# Design review: a minibinder against ribosomal protein L17

The target is bacterial 50S ribosomal protein L17.

Target sequence: MRHRNTKAILNRPADQRKALVRNLLTNLFEHGTIKTTEAKAKAAAREAEKLITRIKGREEAHNAIRDLKQVIFTEKASKNALAYADKSTKTSGFTRVTKLGFRAGDNSLLVQVELIQD

Starting binder sequence: PSKKEEVRNIILDVLFDIEDFREGSIEFREALAERGGENPELKAEFKELRKKYKKKFKKMIKDNKDKLSKKQIKKFEKLYKKVEQ

A model of the two together, with the target as the first chain:
């Protein structure tokens, strides 16, 4: 296990939204898909597209790994993102956002974000 | 997995470990600076961290020497030295 003290939690600004989007990205790359609310899905899709574009543009792998560790929490998700970027020939349009319908009970729109496979 | 995929995974494992060492080194330097640049206990912790990562790096290279090119090993060693500084 990588050593990480509690400093990151204590010194982080109280911006819970940024941490939430990073968790969504981590889950997206670990599993290839996530289901969330519309606003969160659009934010996650936008950030995923930017990340994939950035790492595809890196000439050296260690620079792409550095980029990934800034926004992805797990090594598994980071390796999956690298594998996706390496396999994909696309220059854009890496994600698909699909409306699934409203959740029972709270009437929020459930939205799926998925990585588009070749 | 294919032989090509196995070598790629080895390369990524080495690079992730080097980046982990780099991140730990930055965290140490930031923690030391917050304490005015002097803290024997923190410096001892960092010395153990450097020893741990050096041993791990050397073992990864040794265990995979037959699968890695000499050029790739030299690139890893150059990158590791840069992080170690």
């Amino acid at each position: 296990m990588r050593h990480r003290n509690t400093k990151a939690i204590l010194n982080r600004p109280a911006d819970q939204r940024k941490a939430l989007v990073r968790n969504l990205l981590t889950n997206l790359f670990e599993h290839g898909t996530i289901k969330t609310t519309e606003a969160k899905a659009k934010a996650a899709a936008r950030e995923a597209e930017k990340l994939i574009t950035r790492i595809k543009g890196r000439e050296e792998a260690h620079n792409a790994i550095r980029d990934l560790k800034q926004v992805i929490f797990t090594e598994k998700a980071s390796k999956n993102a690298l594998a996706y970027a390496d396999k994909s020939t696309k220059t854009s349009g890496f994600t698909r956002v699909t409306k699934l319908g409203f959740r029972a009970g709270d009437n929020s729109l459930l939205v799926q974000v998925e990585l588009i496979q070749d | 997995p294919s032989k090509k995929e196995e070598v790629r995974n080895i390369i990524l494992d080495v690079l992730f470990d080097i980046e982990d060492f780099r991140e730990g080194s930055i965290e140490f330097r930031e923690a030391l600076a917050e304490r005015g640049g002097e803290n024997p206990e923190l410096k001892a912790e960092f010395k153990e961290l450097r020893k741990k990562y050096k041993k791990k790096f050397k073992k990864m290279i040794k265990d995979n020497k037959d699968k890695l090119s000499k050029k790739q090993i030299k690139k890893f060693e150059k990158l590791y030295k840069k992080v170690e500084q």

All structures and binding outcomes here are computed predictions, not measurements.

## Round 1: R8H, L15E, K75A

In the starting binder, R8 grazes target L82, A83 and D86, L15 rests against target A61 and I65, and K75 forms a salt bridge with target E60. Together, the mutations are predicted to weaken binding sharply. The variant cannot be placed reliably on the target. A charge on the nonpolar patch beneath L15 is a plausible cause, though losing the salt bridge may also matter.

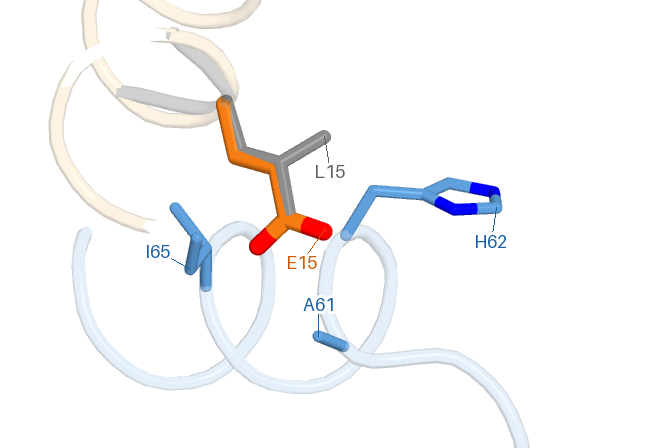
Binder L15E overlaid on the earlier pose, with the old side chain gray, the new one orange, and target A61, H62 and I65 blue. The close-ups each come from a single predicted structure, whose polar contacts are dashed; the text goes by what most predictions agree on, which may be fewer bonds.

## Round 2: L15D, E23Q, E27R

On the binder's first helix, L15 meets target A61 and I65, E23 pairs with target K69, and E27 has no steady partner. Predicted affinity for this variant: severely compromised. No dependable binding mode emerges. Aspartate probably suits the nonpolar patch poorly, and glutamine removes a charge that complements target K69.

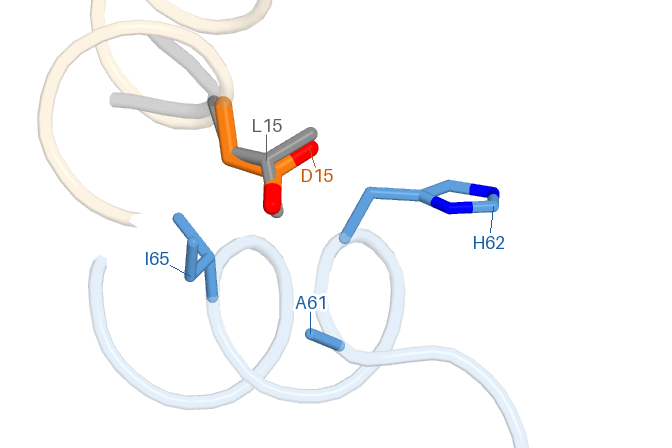
Binder L15D overlaid on the earlier pose, beside target A61, H62 and I65.

## Round 3: E19N, R22E, E34F

Binder E19 lies against target I65, R66 and K69, forming a salt bridge with R66. Binder R22 also touches that arginine despite their like charges, while E34 makes no lasting contact. Compared with the incumbent, still the starting design, this set is predicted to reduce affinity greatly. The variant's placement is uncertain. R22E looks complementary to target R66, but any benefit may be outweighed by losing E19.

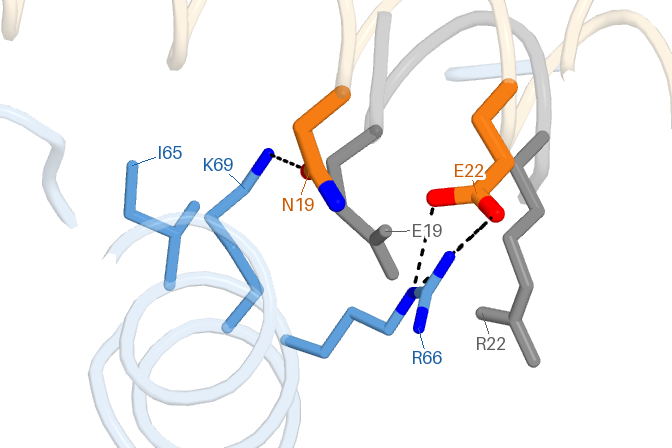
Binder E19N and R22E with target I65, R66 and K69.

## Round 4: L15G, I26M, K65A

Binder L15 covers target A61 and I65, whereas binder I26 and K65 have no steady contacts. If you make these mutations, predicted binding drops steeply. No reliable complex results. Glycine removes the packing side chain and tends to destabilize helices, making L15G the likeliest cause.

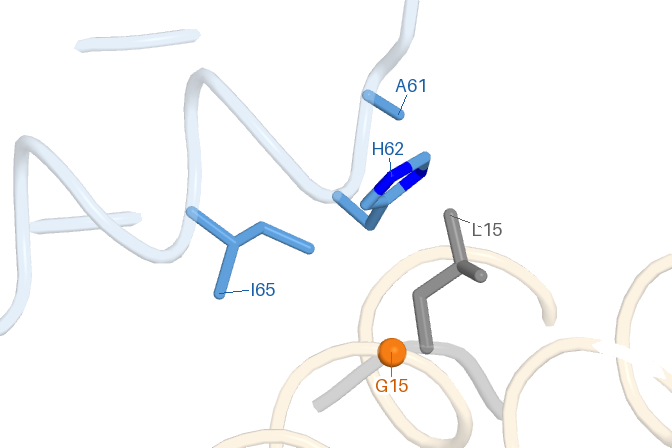
Binder L15G with target A61, H62 and I65.

## Round 5: D13S, R35Q

Binder D13 forms a salt bridge with target K79 but sits near the like charge of target E75. Binder R35 has no regular partner. This variant is a weaker predicted binder than the incumbent. S13 hydrogen-bonds to target K79, and Q35 stays unengaged. Giving up the salt bridge may cost more than relieving the repulsion returns.

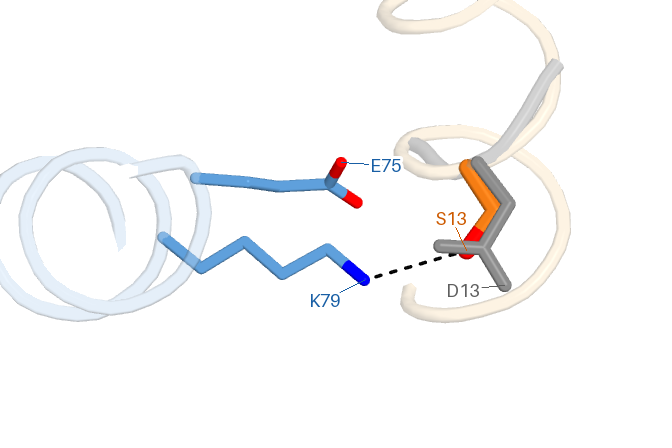
Binder D13S with target E75 and K79.

## Round 6: R8I, R22E, K75M

Binder R8 brushes target L82, A83 and D86, R22 leans on target R66, and K75, on the third helix, pairs with target E60. With these mutations built in, the target is expected to find the binder a far looser partner. There is no trustworthy pose to explain why. Methionine cannot keep the salt bridge to target E60, but its share of the loss is unknown.

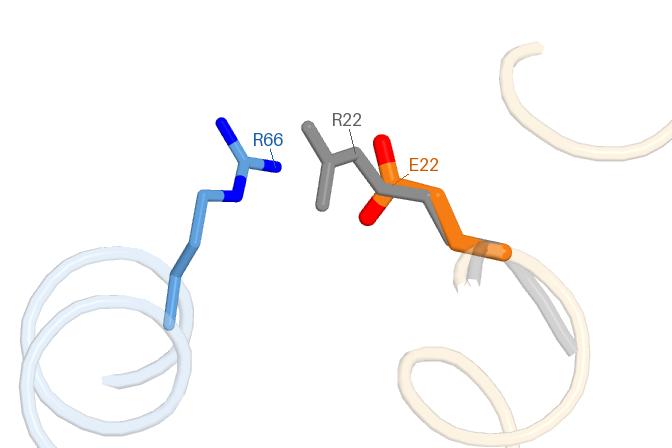
Binder R22E overlaid on the earlier pose, beside target R66.

## Round 7: E19W, D20Q, E23W

These acidic binder residues form salt bridges, E19 with target R66, and D20 and E23 with target K69. Replacing them greatly weakens modelled binding. The binder finds no convincing position. The target's basic patch probably needs opposing charge, and bulky tryptophans may also crowd it.

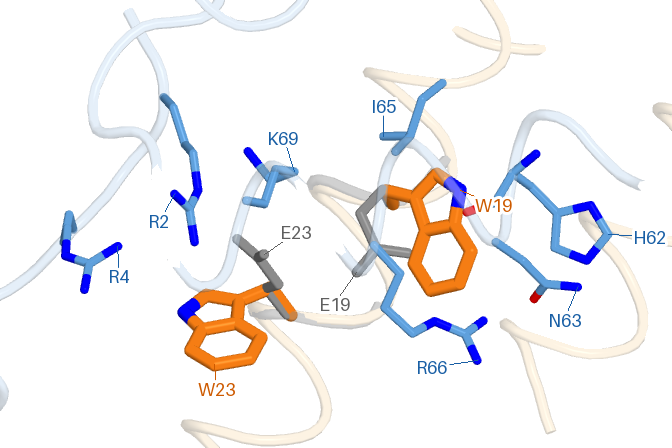
Binder E23W and E19W overlaid on the earlier pose, near target residues including H62, I65, R66 and K69.

## Round 8: R8A, L79I

Binder R8 lightly touches target L82, A83 and D86, and binder L79, on the third helix, sits against target H62. Predicted affinity for this pair: compromised. A8 has no steady contact, I79 still meets target H62, and the pose shifts. Either arginine's reach or leucine's shape may help hold the original orientation.

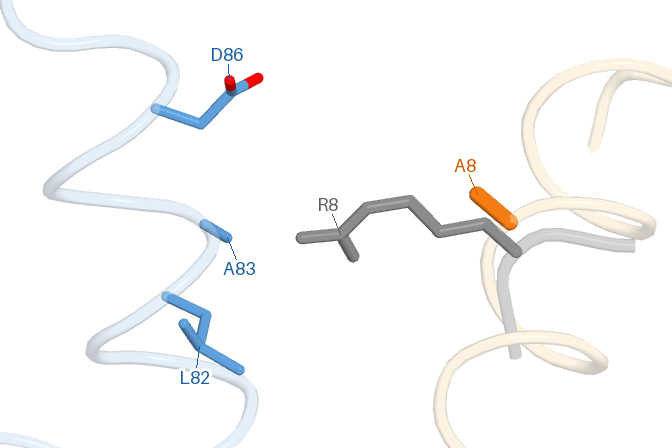
Binder R8A with target L82, A83 and D86.

## Round 9: L15K, F16M, E27W

Binder L15 contacts target A61 and I65, while F16 nestles among target I65, K69, E75, S78 and K79. Binder E27 is unengaged. Relative to the incumbent, the mutations are predicted to reduce affinity drastically. The complex is too uncertain to read contacts from. Charging position 15 and removing the neighboring aromatic ring probably disrupts the hydrophobic center of the interface.

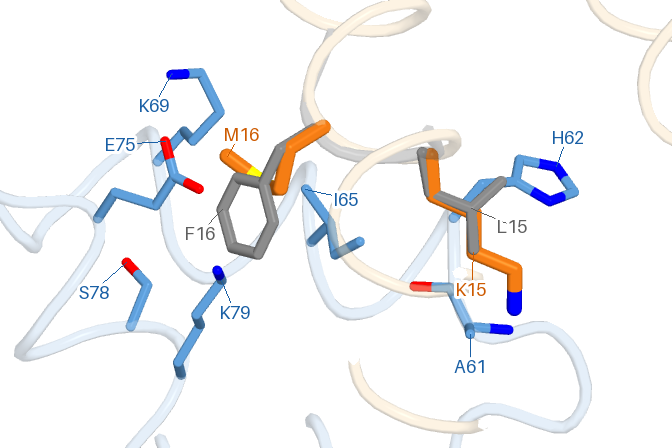
Binder F16M and L15K overlaid on the earlier pose, with target A61, H62, I65, K69, E75, S78 and K79.

## Round 10: E19K, E30V, E34Q

Of these binder residues, only E19 steadily engages the target, lying along I65, R66 and K69 and pairing with R66. Make these mutations, and computed binding goes down sharply. No clear docking arrangement appears. Lysine at position 19 would turn attraction to the basic patch into repulsion, a likely explanation.

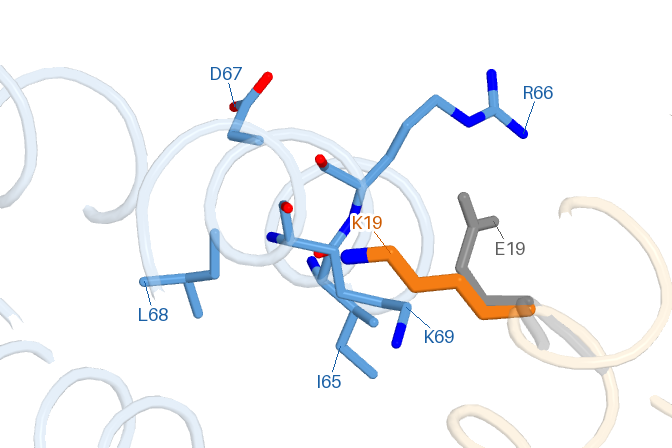
Binder E19K overlaid on the earlier pose, beside target I65 through K69.

## Round 11: E19I, E23K, E34N

Binder E19 and E23 pair with target R66 and K69 respectively, while E34 has no stable contact. The variant is modelled as a much weaker binder than the incumbent. I19 fits against target H62, I65, R66 and K69, K23 only skims target K69, and N34 remains free. Nonpolar packing apparently cannot make up for the lost salt bridges.

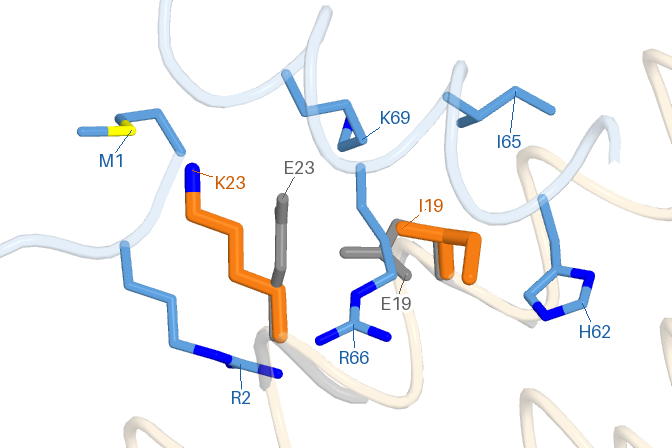
Binder E19I and E23K with target residues including H62, I65, R66 and K69.

## Round 12: L12W, R35Q

Binder L12, on the first helix, only just reaches target I65 and L82, and R35 has no steady contact. With both mutations engineered in, the target is predicted to find the binder a tighter partner. Both carry forward into the new incumbent.

W12 lies against target L82, A83 and D86, and binder L15 gains contact with target H62. The large indole probably covers surface that leucine leaves open. Q35 remains unengaged and also appears in the losing round 5, which points to L12W without isolating it.

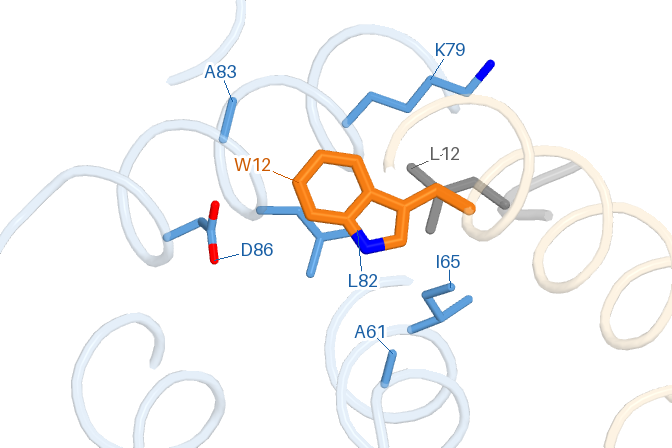
Binder L12W with target A61, I65, K79, L82, A83 and D86.

## Round 13: N9E, D13S, F28L

Binder N9 and F28 lack steady contacts, while D13 pairs with target K79 close to target E75. The combination improves predicted binding, and the variant becomes the incumbent.

E9 now lies along target K79 and forms a salt bridge with it, S13 hydrogen-bonds to it, and W12 gains contact with it too. Binder L28 stays unengaged, F16 loses a contact with target L82, and D17 comes near the like charge of target E75. D13S belongs to a losing pair in round 5; here E9 may replace the salt bridge it gives up, although the background also differs in other ways.

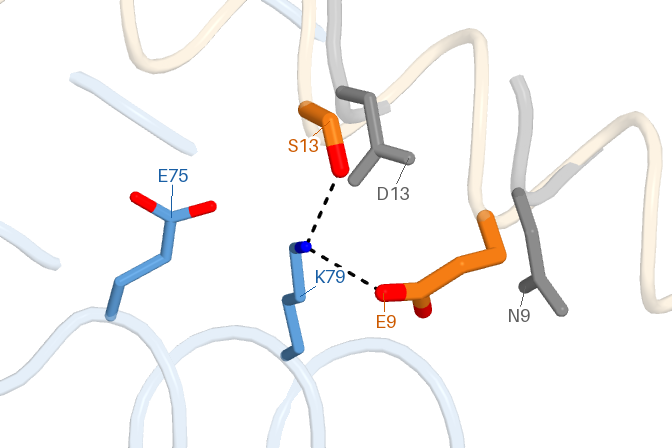
Binder D13S and N9E with target E75 and K79.

## Round 14: E9A, L15M

Binder E9 holds the salt bridge to target K79, and L15 sits against target A61, H62 and I65. Predicted affinity for this pair: heavily compromised. A9 scarcely reaches target K79, and M15 keeps target A61 and I65 but loses H62. The missing charge pair, a poorer fit of methionine, or both could be responsible.

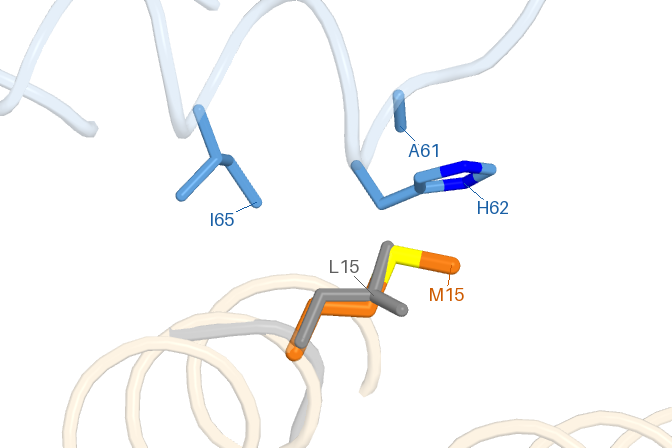
Binder L15M with target A61, H62 and I65.

## Round 15: E19Q, E23P

Binder E19 and E23 supply packing and salt bridges at target R66 and K69. Against the incumbent, these mutations are predicted to reduce affinity by a wide margin. The variant has no well-defined placement. Both charges disappear, and proline probably distorts the helix that carries most of the interface.

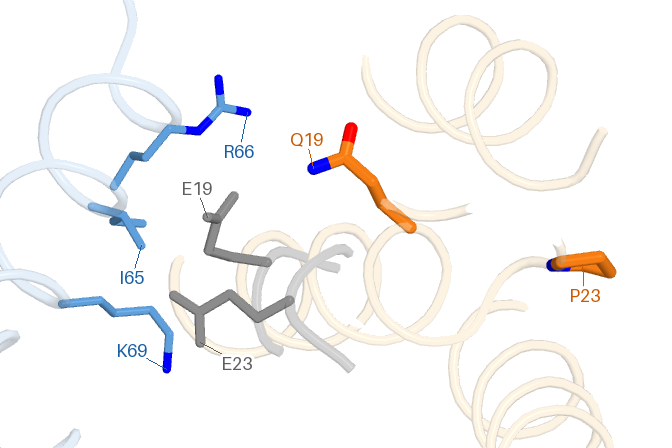
Binder E19Q and E23P overlaid on the earlier pose, with target I65, R66 and K69.

## Round 16: D17A, E23D, K58D

Binder D17 sits near the like-charged target E75, and E23 both rests on and pairs with target K69. Binder K58, on the second helix, has no steady contact. If you make these mutations, predicted binding goes up, and all three pass into the incumbent.

D23 keeps the salt bridge without the packing, while A17 and D58 have no regular target partners. Relief of repulsion at position 17 is a reasonable explanation, though no variant tests it alone.

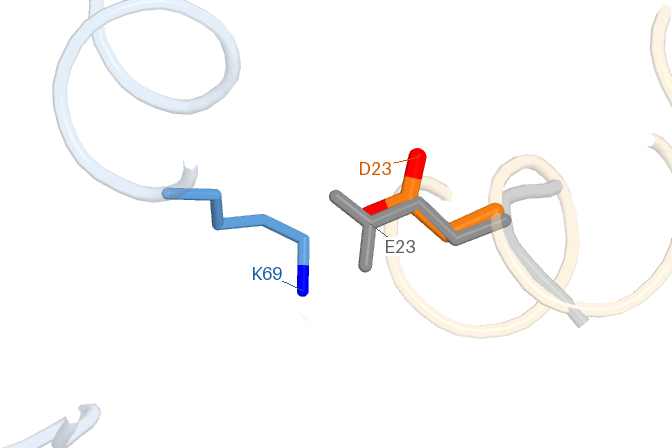
Binder E23D with target K69.

## Round 17: S13T, F16I, K75R

Binder S13 hydrogen-bonds to target K79, F16 fits among target I65, K69, E75 and S78, and K75 pairs with target E60. This variant is a far weaker predicted binder than the incumbent.

T13 and R75 preserve their polar interactions, and binder D20 is no longer close to target E75. I16 touches target I65, E75 and K79 but not K69 or S78. This suggests that a short, branched side chain cannot fill the aromatic ring's place, though the other mutations may contribute.

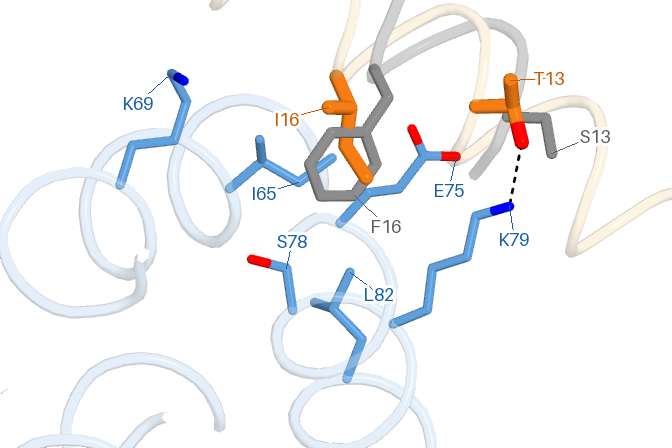
Binder F16I and S13T with target I65, K69, E75, S78, K79 and L82.

## The resulting design

The round 16 design is the best overall, carrying N9E, L12W, D13S, D17A, E23D, F28L, R35Q and K58D. It is predicted to bind far better than the start, and its interface is modelled with confidence.

Final sequence: PSKKEEVREIIWSVLFAIEDFRDGSIELREALAEQGGENPELKAEFKELRKKYKKKFDKMIKDNKDKLSKKQIKKFEKLYKKVEQ

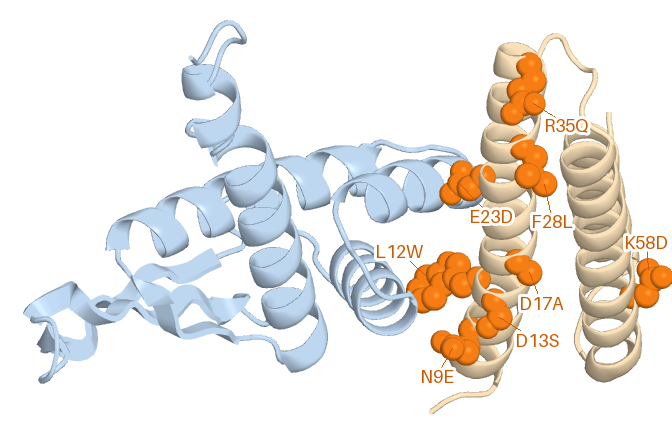
The whole final complex, with the target pale blue, the binder pale orange, and side chains that differ from the start as orange spheres.

## What this target wants from a binder

The predictions favor a hydrophobic center on the binder's first helix: a large aromatic at position 12 against target K79, L82 and A83, leucine at 15 against target A61, H62 and I65, and phenylalanine at 16 against target I65, K69, E75 and S78.

Around it, they favor acids facing the target's basic residues: binder E9 for target K79, supported by S13; E19 for target R66; and D20 with aspartate or glutamate at 23 for target K69. A neutral residue at binder position 17 appears to avoid repulsion from target E75. At the edges, binder R8 and K75 pair with target D86 and E60 respectively, and binder L79 covers target H62.

The predictions disfavor variants with charge or glycine at binder position 15, no aromatic ring at 16, or no acid at 19 or 23. Even methionine at 15 deserves caution. Because every round combines mutations, these preferences are inferred from recurring patterns and contacts.